The target is a flavin reductase from Actinomycetes.

Target sequence: MTQDTGVTLDSYGLRRIFGLFATGVTVITSIGSDGNWIGKTVNSFTSVSLAPPRVLFCVHQDSPMLHVLRERRVFAVNILEEGQEGVSRAFASRNGPRFGATECSTGDTGVPILNEALGFLECHVVAEHDGGDHAIVIGQVARVGRLRGERPLTFFNSAHTRLIS

Starting nanobody, numbered sequentially along the chain: QVQLVESGGGLVQAGGSLRLSCAASGATFSLFDMTWFRQAPGKEREFVAAVDYTGSSTTYLPSVKGRFTISRDNAKNTVYLQMSSLKPEDTAVYYCGGIDVDNLPLGDEPDYWGQGTQVTVSS

Computed backbone of the complex, before any changes:
């Protein structure tokens, strides 16, 4: 017996179901060969391994971020703090403010680290896998830090939200 | 800078047809899933239709399925909503929305919105 849930197997329907899985929000940051910083909001971040220390995230196959990662092979994961919805939207938008409106430090690899984030992981790319319309990027963690705040920015039901303490 | 501009709205009698257009500028249009939403007076904005960035996958609000067709022309950076068999209940401001495919799975809400075009269906 099958049940019709009213959600179709298409791009819009899949996004609605994916939004039921509550996540944190991250900004992936890197630096291009031209010396310019790049950032991209994702919520696909996942831990992969402790030994060696590895993480993953996904970006679209045509994303400018993927081009940078193929060349420079360095990035940081910036785990957003609950007050950073504006930062999340800015790095998800092609129209949003760039790094000039966001306080950053420079990591050991030259990548920007967002000073107001909850914490960060500085990584090297070790693998890229075909995920379909997105690539899966595997990074090896070289450095980590706890920065500011107590609670994460979260994403649930297709919206930014906060944890209830 | 990404901008979306709707056109083609107007006054039409029940049973009639209209074709809405949404012209996109400022970024690579082929990286967006395109959507139409509508908002009737006193109501919340509601989803109407979507077409993915390839043009191959479409989604419709059940009440418009079979009457409305969404399509896109990537060479012209334009998405269309062909509306047929219009009913007074279809009266609303229609908004074009763009979802950046690189934002998957952040949500189903458009990252970019147009200013809207009025559709009025008289009985």
């Amino acid at each position: 017996m099958t049940q019709d849930t009213g959600v179709t197997l298409d791009s819009y329907g899949l996004r609605r179901i994916f939004g039921l899985f509550a996540t944190g929000v991250t900004v992936i940051t890197s630096i291009g060969s031209d010396g310019n910083w790049i950032g991209k909001t994702v919520n696909s971040f996942t831990s992969v391994s402790l030994a060696p220390p590895r993480v993953l995230f996904c970006v679209h196959q045509d994303s400018p971020m993927l081009h940078v990662l193929r060349e420079r092979r360095v990035f940081a994961v910036n785990i957003l703090e609950e007050g950073q919805e504006g930062v999340s939207r800015a790095f998800a938008s092609r129209n949003g403010p760039r790094f000039g409106a966001t306080e950053c430090s420079t990591g050991d690899t030259g990548v920007p680290i967002l000073n107001e984030a909850l914490g960060f992981l500085e990584c090297h790319v070790v693998a890229e896998h075909d995920g379909g319309d997105h690539a899966i990027v595997i990074g090896q963690v070289a450095r980590v830090g706890r920065l500011r705040g107590e609670r994460p920015l979260t994403f649930f039901n297709s919206a930014h939200t906060r944890l209830i303490s | 800078q990404v901008q979306l501009v709707e056109s083609g709205g107007g006054l039409v009698q029940a049973g009639g047809s209209l074709r809405l257009s949404c012209a996109a500028s400022g970024a690579t249009f082929s990286l967006f899933d395109m959507t139409w939403f509508r908002q009737a007076p006193g109501k919340e904005r509601e989803f109407v239709a979507a077409v993915d960035y390839t043009g191959s996958s479409t989604t419709y609000l059940p009440s418009v399925k079979g009457r409305f067709t969404i399509s896109r022309d990537n060479a012209k950076n334009t998405v269309y909503l062909q509306m047929s068999s219009l009913k007074p209940e279809d009266t609303a401001v229609y908004y074009c929305g763009g979802i950046d495919v690189d934002n998957l799975p952040l949500g189903d809400e458009p990252d970019y919105w147009g200013q809207g075009t009025q559709v009025t269906v008289s009985s």

Nothing here was tested in the lab: every structure and every effect on binding is a model's prediction.

The first trial is T59K/I99K/P105Y. The binder's Thr59, in CDR2, hydrogen bonds to the target's Asp10, while in CDR3 Ile99 rests against target Arg15, and Pro105 against Phe18 and Asn43. The set is expected to leave affinity about the same, so the starting design remains the parent, the running best on which each trial builds. Lys59 finds a hydrogen bond to target Thr8 and Tyr105 keeps contact with Phe18, but Lys99 puts a positive charge beside Arg15. Gains and losses may cancel.

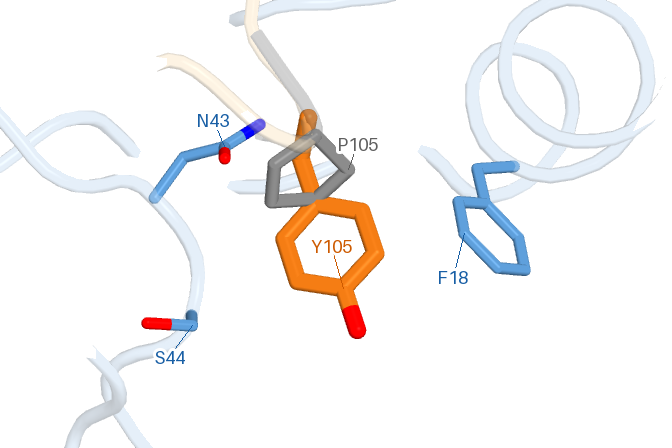
P105Y near target Phe18, Asn43 and Ser44, with the old side chain in gray, the new one in orange and target residues in blue. The close-ups each come from a single predicted structure, whose polar contacts are dashed; only those that persist from model to model count as bonds in the text.

D33Y/D102H/D108W replaces three binder aspartates. Asp33, in CDR1, forms a salt bridge with target Arg15; in CDR3, Asp102 hydrogen bonds to target Lys40, His60 and Ser63, and Asp108 to Ser158. The predicted outcome is a much less stable complex, and the parent stays. The model cannot place this binder reliably. Trading small acids for bulky rings probably suits this basic surface poorly.

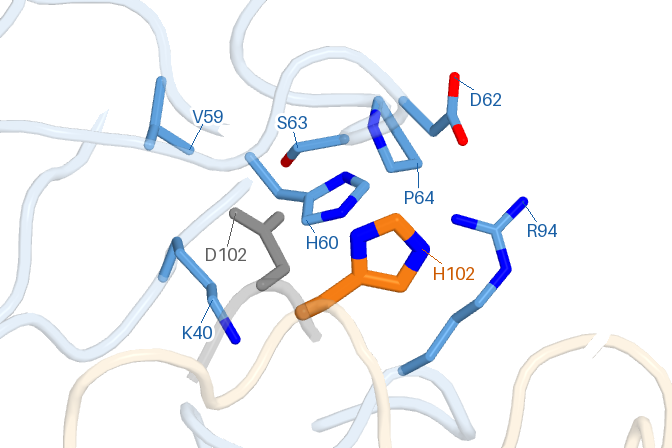
D102H beside target Lys40, His60, Ser63 and Arg94.

In A50M/S57Y/D100W, the binder's Ala50 lies against target Tyr12, Ser57 grazes Asp10 and Ser11, and Asp100 pairs with Arg94. The change decreases predicted affinity and is dropped. No dependable pose emerges, but all three side chains grow and a salt bridge becomes impossible, so crowding and lost charge are both plausible causes.

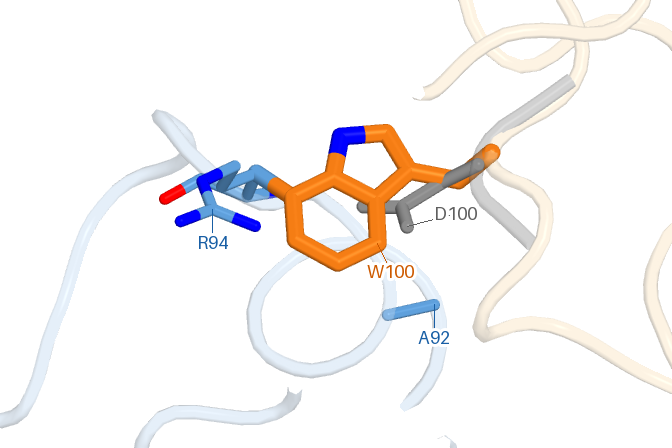
D100W beside target Ala92 and Arg94.

D102E/N103D/P105W concentrates on CDR3, where Asp102 sits by target Lys40, His60 and Ser63, Asn103 hydrogen bonds to Lys40 and the Ala92 backbone, and Pro105 touches Phe18 and Asn43. It is expected to lower affinity, so the parent is kept. Both new acids form salt bridges with Lys40, and Trp105 reaches target Thr41 and Phe155. However, the binder shifts and its Thr59 no longer rests on target Asp10 and Tyr12, which may outweigh the added charge pairs.

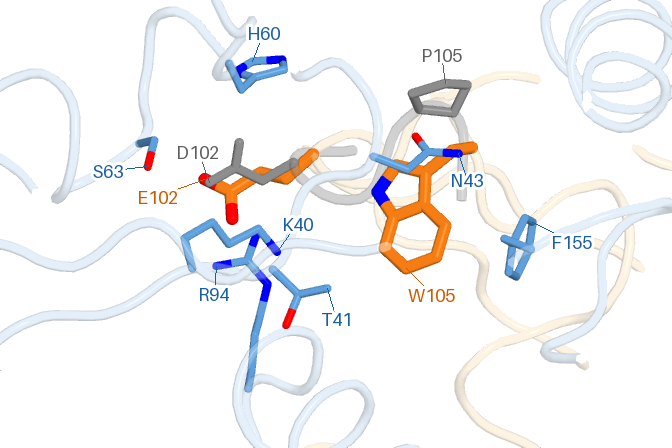
D102E and P105W among target Lys40, Thr41, His60, Arg94 and Phe155.

T58N/N103S/P105L alters the same Asn103 and Pro105, plus the binder's Thr58, which only brushes target Asp10. In the model it strongly destabilizes the complex and is discarded. With no trustworthy pose, the cause is uncertain, though serine may be too short to reproduce the hydrogen bonds of Asn103.

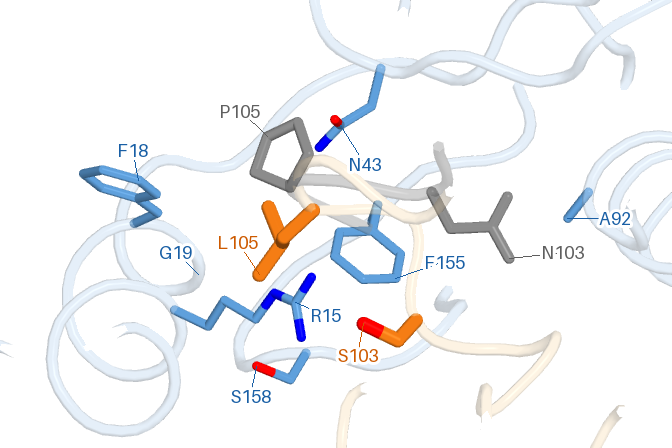
P105L and N103S near target Phe18, Asn43 and Ala92.

L31I/L106F makes two hydrophobic swaps. Leu31, in CDR1, has only glancing contact with target His60, Asp62 and Arg94, while Leu106, in CDR3, nestles against Thr41, Asn43 and Phe155. The pair increases predicted affinity and becomes the parent. Ile31 now leans on Arg94 as the binder's Phe32 lets go of it, and Phe106 merely skims Asn43. These contacts do not explain the gain.

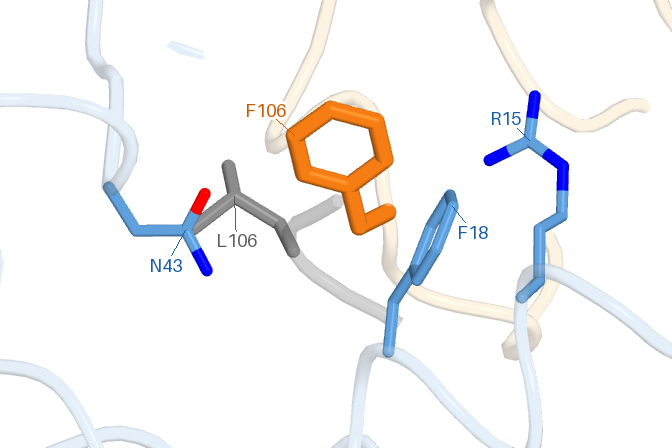
L106F near target Arg15, Phe18 and Asn43, with the old binder laid onto the new pose.

N103E/G107L/Y112F changes three hydrogen-bonding CDR3 residues: Asn103 bonds to target Lys40 and Ala92, the Gly107 backbone to Arg15, and Tyr112 to the Arg94 backbone. It is expected to lower affinity sharply and is not kept. The model finds no convincing arrangement. Phenylalanine lacks the tyrosine hydroxyl, and leucine may be too bulky at 107.

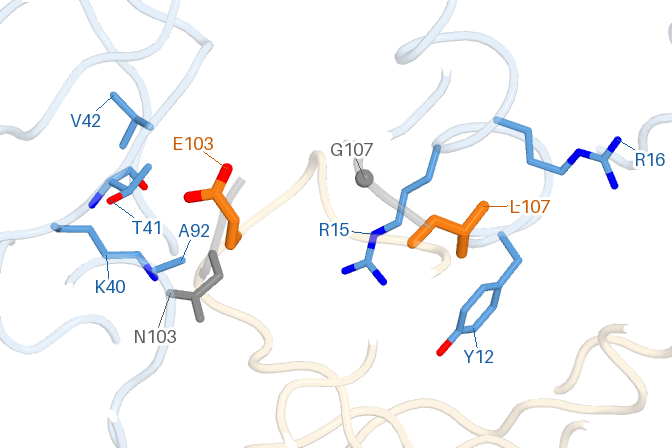
N103E and G107L near target Arg15, Lys40 and Ala92.

In Y53L/D102S/F106I, the binder's Tyr53 grazes target His60 and Asp133, Phe106 grazes Asn43, and Asp102 lies against Lys40 while bonding to His60 and Ser63. The computed complex is far less stable, and the parent stands. The pose is unresolved, but Asp102 has the most contacts to lose, making its replacement a reasonable suspect.

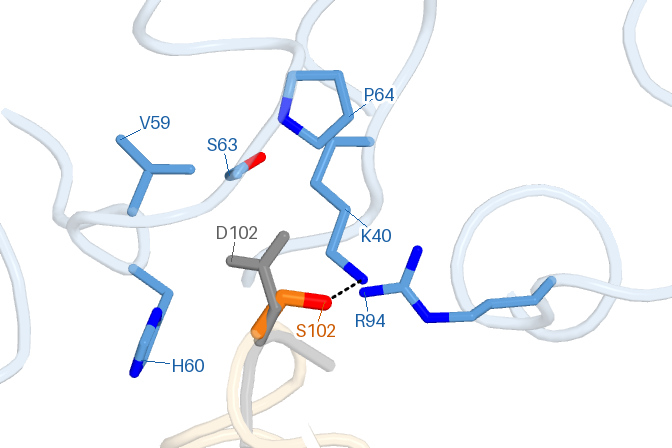
D102S beside target Lys40, His60 and Ser63.

I31L/P105G/D108A restores the binder's Leu31 and trims CDR3. Ile31 touches target Arg94, Pro105 now hardly meets Asn43, and Asp108 lies along Tyr12, Arg15 and Arg16 while bonding to Ser158. The change increases predicted affinity, giving a new parent. Leu31 keeps the Arg94 contact, Gly105 makes a backbone hydrogen bond to Asn43, and Ala108 retains Tyr12 and a backbone bond to Ser158. The binder's Phe106 also reaches target Val25, so a leaner, more flexible loop may settle in better.

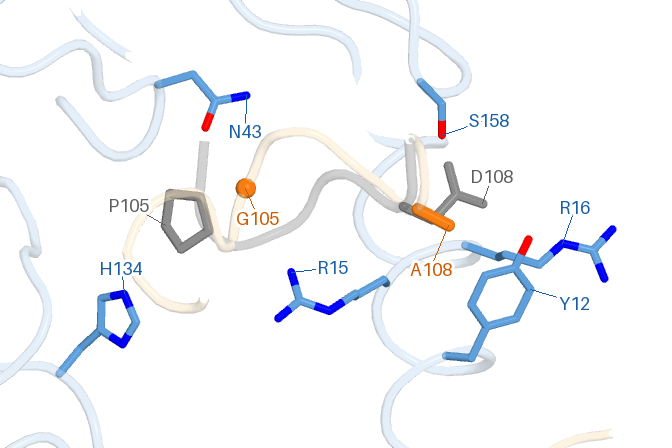
D108A and P105G near target Tyr12, Arg16, Asn43 and Ser158.

D33R/T59V/I99T involves the binder's Asp33 and Ile99, both on target Arg15, and Thr59, which bonds to Asp10. It is expected to cut affinity severely and is set aside. No reliable pose is found. Arginine at 33 would turn attraction to Arg15 into repulsion, and valine lacks the threonine hydroxyl; either could contribute.

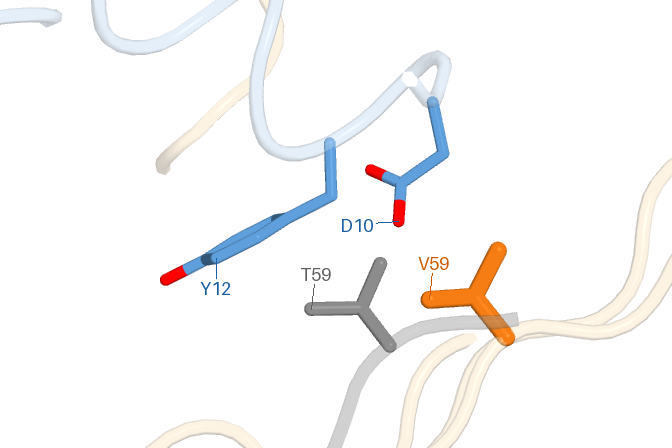
T59V beside target Asp10 and Tyr12.

L31R/T59I replaces the binder's Leu31, which rests on target Arg94, and Thr59, which contacts Asp10 and Tyr12. The predicted result is a heavily destabilized complex, so the parent carries on. Ile59 preserves the packing but loses the hydrogen bond, and Arg31 touches target Asp62 while bringing like charge close to Arg94. Both are likely costs.

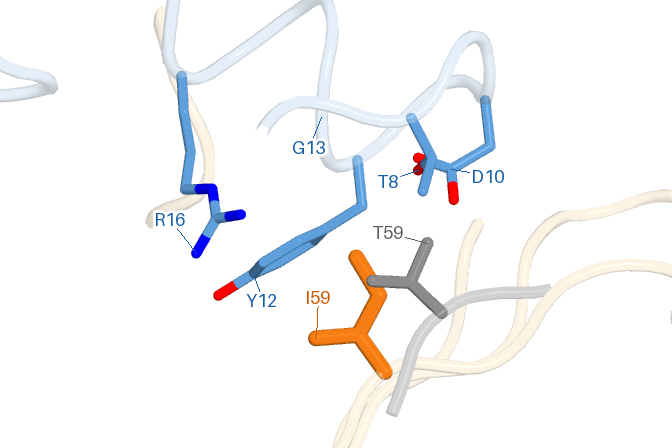
T59I near target Thr8, Asp10 and Tyr12.

In D52K/Y112L, the binder's Asp52 sits at the fringe of target Ser11, and Tyr112 bonds to the Arg94 backbone. The change greatly decreases predicted affinity and is dropped. Lys52 remains peripheral, Leu112 makes no lasting contact, and the binder's Gln1 and Val2 leave target Arg94 and Asn95. The lost tyrosine bond may matter, as may the charge reversal facing a basic surface.

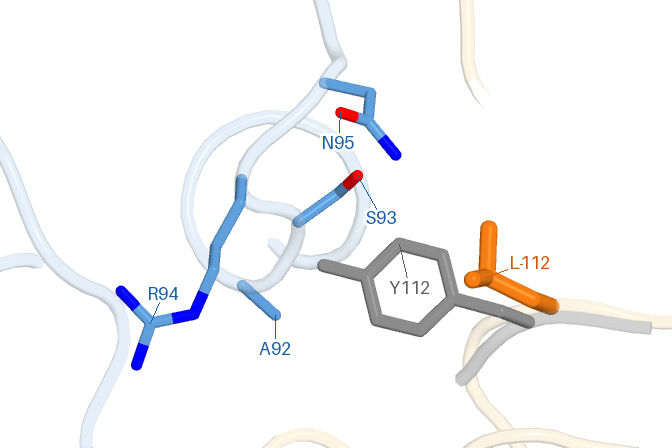
Y112L near target Ser93, Arg94 and Asn95.

D100F/G105I takes out the binder's Asp100, salt bridged to target Arg94, and Gly105, whose backbone bonds to Asn43. It is expected to lower affinity substantially, and the parent is retained. The model settles on no clear pose. Phenylalanine cannot replace the charge pair, and a β-branched residue at 105 may restrict the loop.

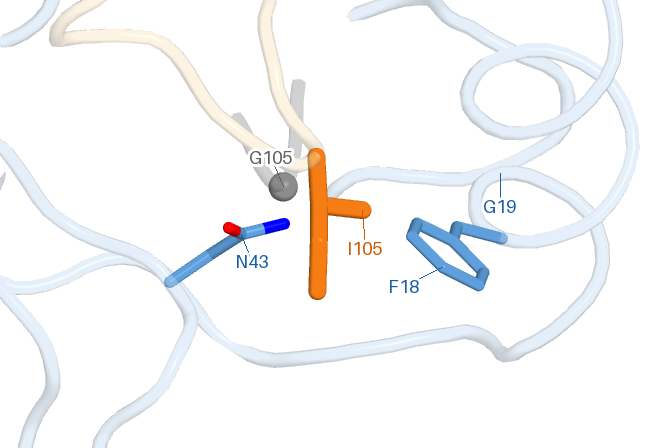
G105I near target Phe18, Gly19 and Asn43.

L31Q/S57N/D100Y alters the binder's Leu31 and Asp100, both on target Arg94, and Ser57, now bonded to the Ser11 backbone. The modelled complex is much less stable and is not carried forward. Gln31 still touches Arg94, but Asn57 loses the hydrogen bond and Tyr100 lies against target Ser93 with no salt bridge. Every aromatic tried at 100 has accompanied a loss, suggesting that the charge matters.

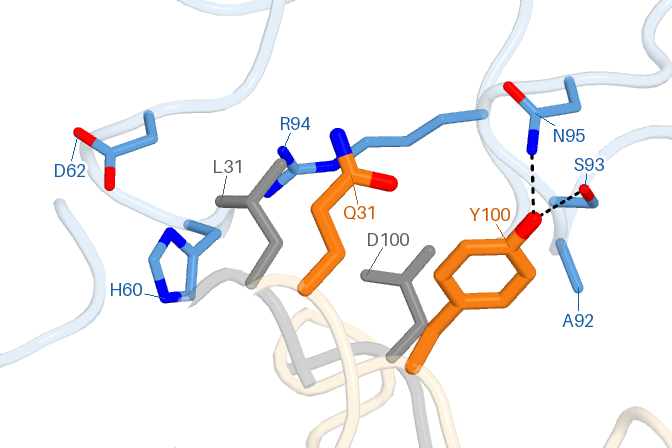
D100Y and L31Q near target His60, Ser93 and Arg94.

In F32L/D33Y/N103T, the binder's Phe32 brushes target Arg94, Asp33 pairs with Arg15, and Asn103 bonds to Lys40 and Ala92. The change steeply decreases predicted affinity, leaving the parent in place. There is no credible pose to inspect, though the result fits the earlier losses involving positions 33 and 103.

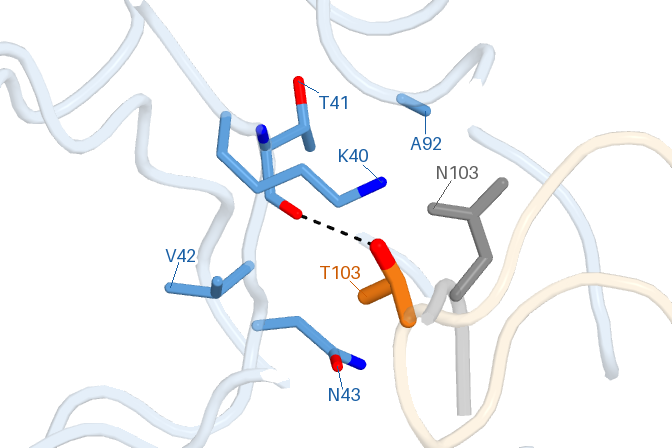
N103T near target Lys40, Thr41 and Ala92.

F29L/L104F/G107S combines a CDR1 position that has no steady target contact with two in CDR3: Leu104 touches target Phe18 and His134, and Gly107 skims Arg15, Phe155 and Ser158. It is expected to raise affinity greatly and becomes the parent. Leu29 stays off the interface, but Phe104 tucks among target Val25, Thr41, Val42, Asn43, Phe155 and His160, and the Ser107 backbone bonds to Arg15. The binder's Asp102 gains a salt bridge to Lys40 and Asn103 a bond to Arg15, although Gln1 and Val2 disengage. Filling a partly hydrophobic pocket with a ring is an attractive explanation, but no substitution is tested alone.

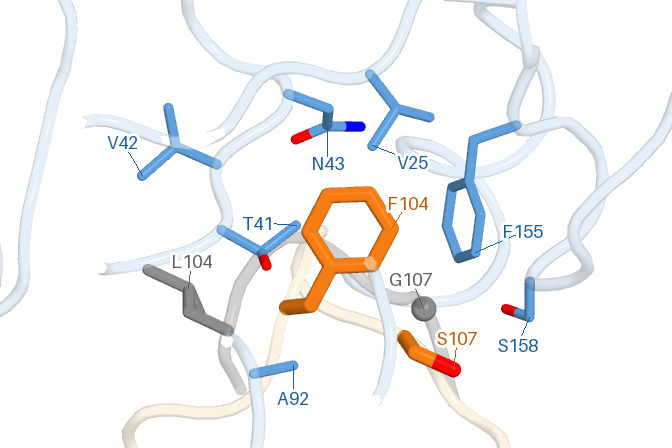
L104F and G107S near target Val25, Thr41, Val42, Asn43 and Phe155, with the old binder laid onto the new pose.

S107G/A108P/E109Q covers a stretch of CDR3 where Ser107 bonds to target Arg15, Ala108 touches Tyr12 and Arg15 and bonds to Ser158, and Glu109 grazes Ser158. It is predicted to destabilize the complex severely and is discarded. Gly107 keeps its backbone bond and Gln109 remains marginal. Pro108 still packs well but has no backbone NH, and the bond to Ser158 disappears, a possible reason for the drop.

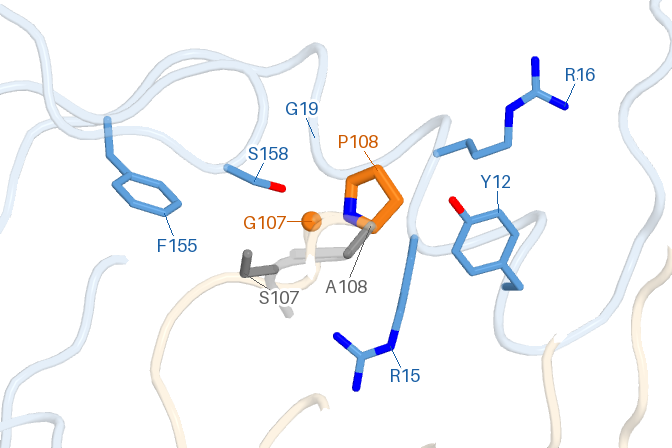
A108P and S107G near target Tyr12, Arg15, Arg16 and Ser158.

F106L/S107G/A108D returns three binder residues to their starting identities. Phe106 now lies against target Phe18 and His134, Ser107 bonds to Arg15, and Ala108 contacts Tyr12, Arg15 and Ser158. The change greatly decreases predicted affinity, so the parent stays. Asp108 adds hydrogen bonds, but the pose shifts: Leu106 takes up target Thr41, Asn43 and Phe155, previously contacted by Phe104, and the binder's Ser57, Ile99 and Asn103 lose contacts. The loop residues probably work as a unit.

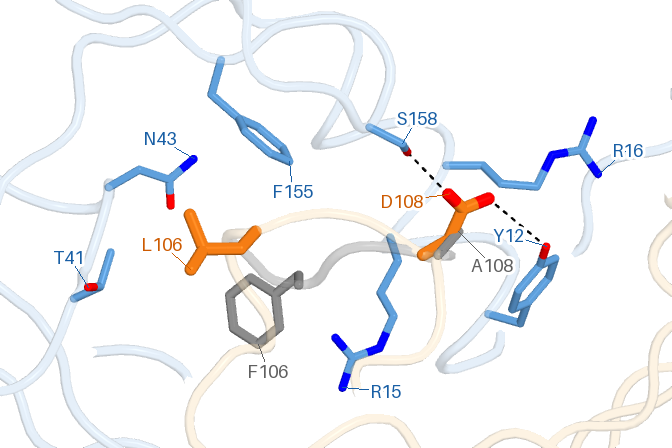
A108D and F106L near target Tyr12, Arg16, Thr41, Asn43, Phe155 and Ser158.

The best design overall carries F29L/L104F/P105G/L106F/G107S/D108A. It is predicted to bind far better than the start, with a confidently modelled interface.

Final sequence: QVQLVESGGGLVQAGGSLRLSCAASGATLSLFDMTWFRQAPGKEREFVAAVDYTGSSTTYLPSVKGRFTISRDNAKNTVYLQMSSLKPEDTAVYYCGGIDVDNFGFSAEPDYWGQGTQVTVSS

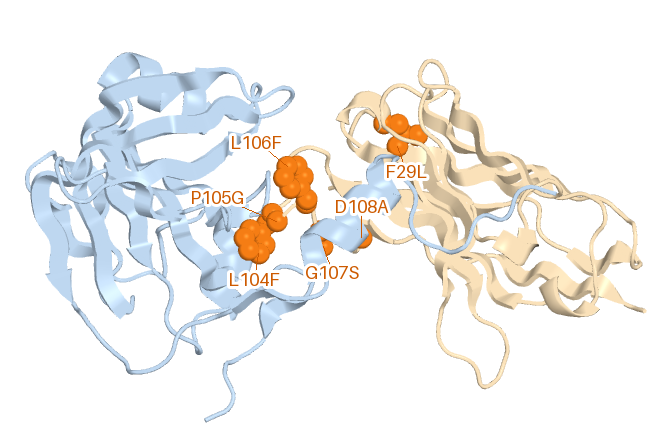
The whole final complex, with the target in pale blue, the binder in pale orange and side chains that differ from the start as orange spheres.

Against this target, the predictions favor a CDR3 with two aromatic anchors: Phe104 in the pocket around target Val25, Val42 and Phe155, and Phe106 against Phe18 and His134. They favor small residues around those rings, with Gly105 between them and Ser107 and Ala108 making backbone bonds to target Arg15 and Ser158.

They also favor keeping the binder's Asp33, Asp100 and Asp102 opposite target Arg15, Arg94 and Lys40, with Asn103 as a hydrogen-bonding neighbor. The binder's Ser57 and Thr59 supply small polar side chains for target Ser11 and Asp10, while Phe47, Ala50 and Ile99 provide nonpolar packing around Tyr12.

Since substitutions always came in groups, the warnings are inferences too. The predictions argue against replacing those three aspartates, adding positive charge near the target's arginines, putting a purely hydrophobic residue at binder position 59, or placing proline or a large side chain at 108.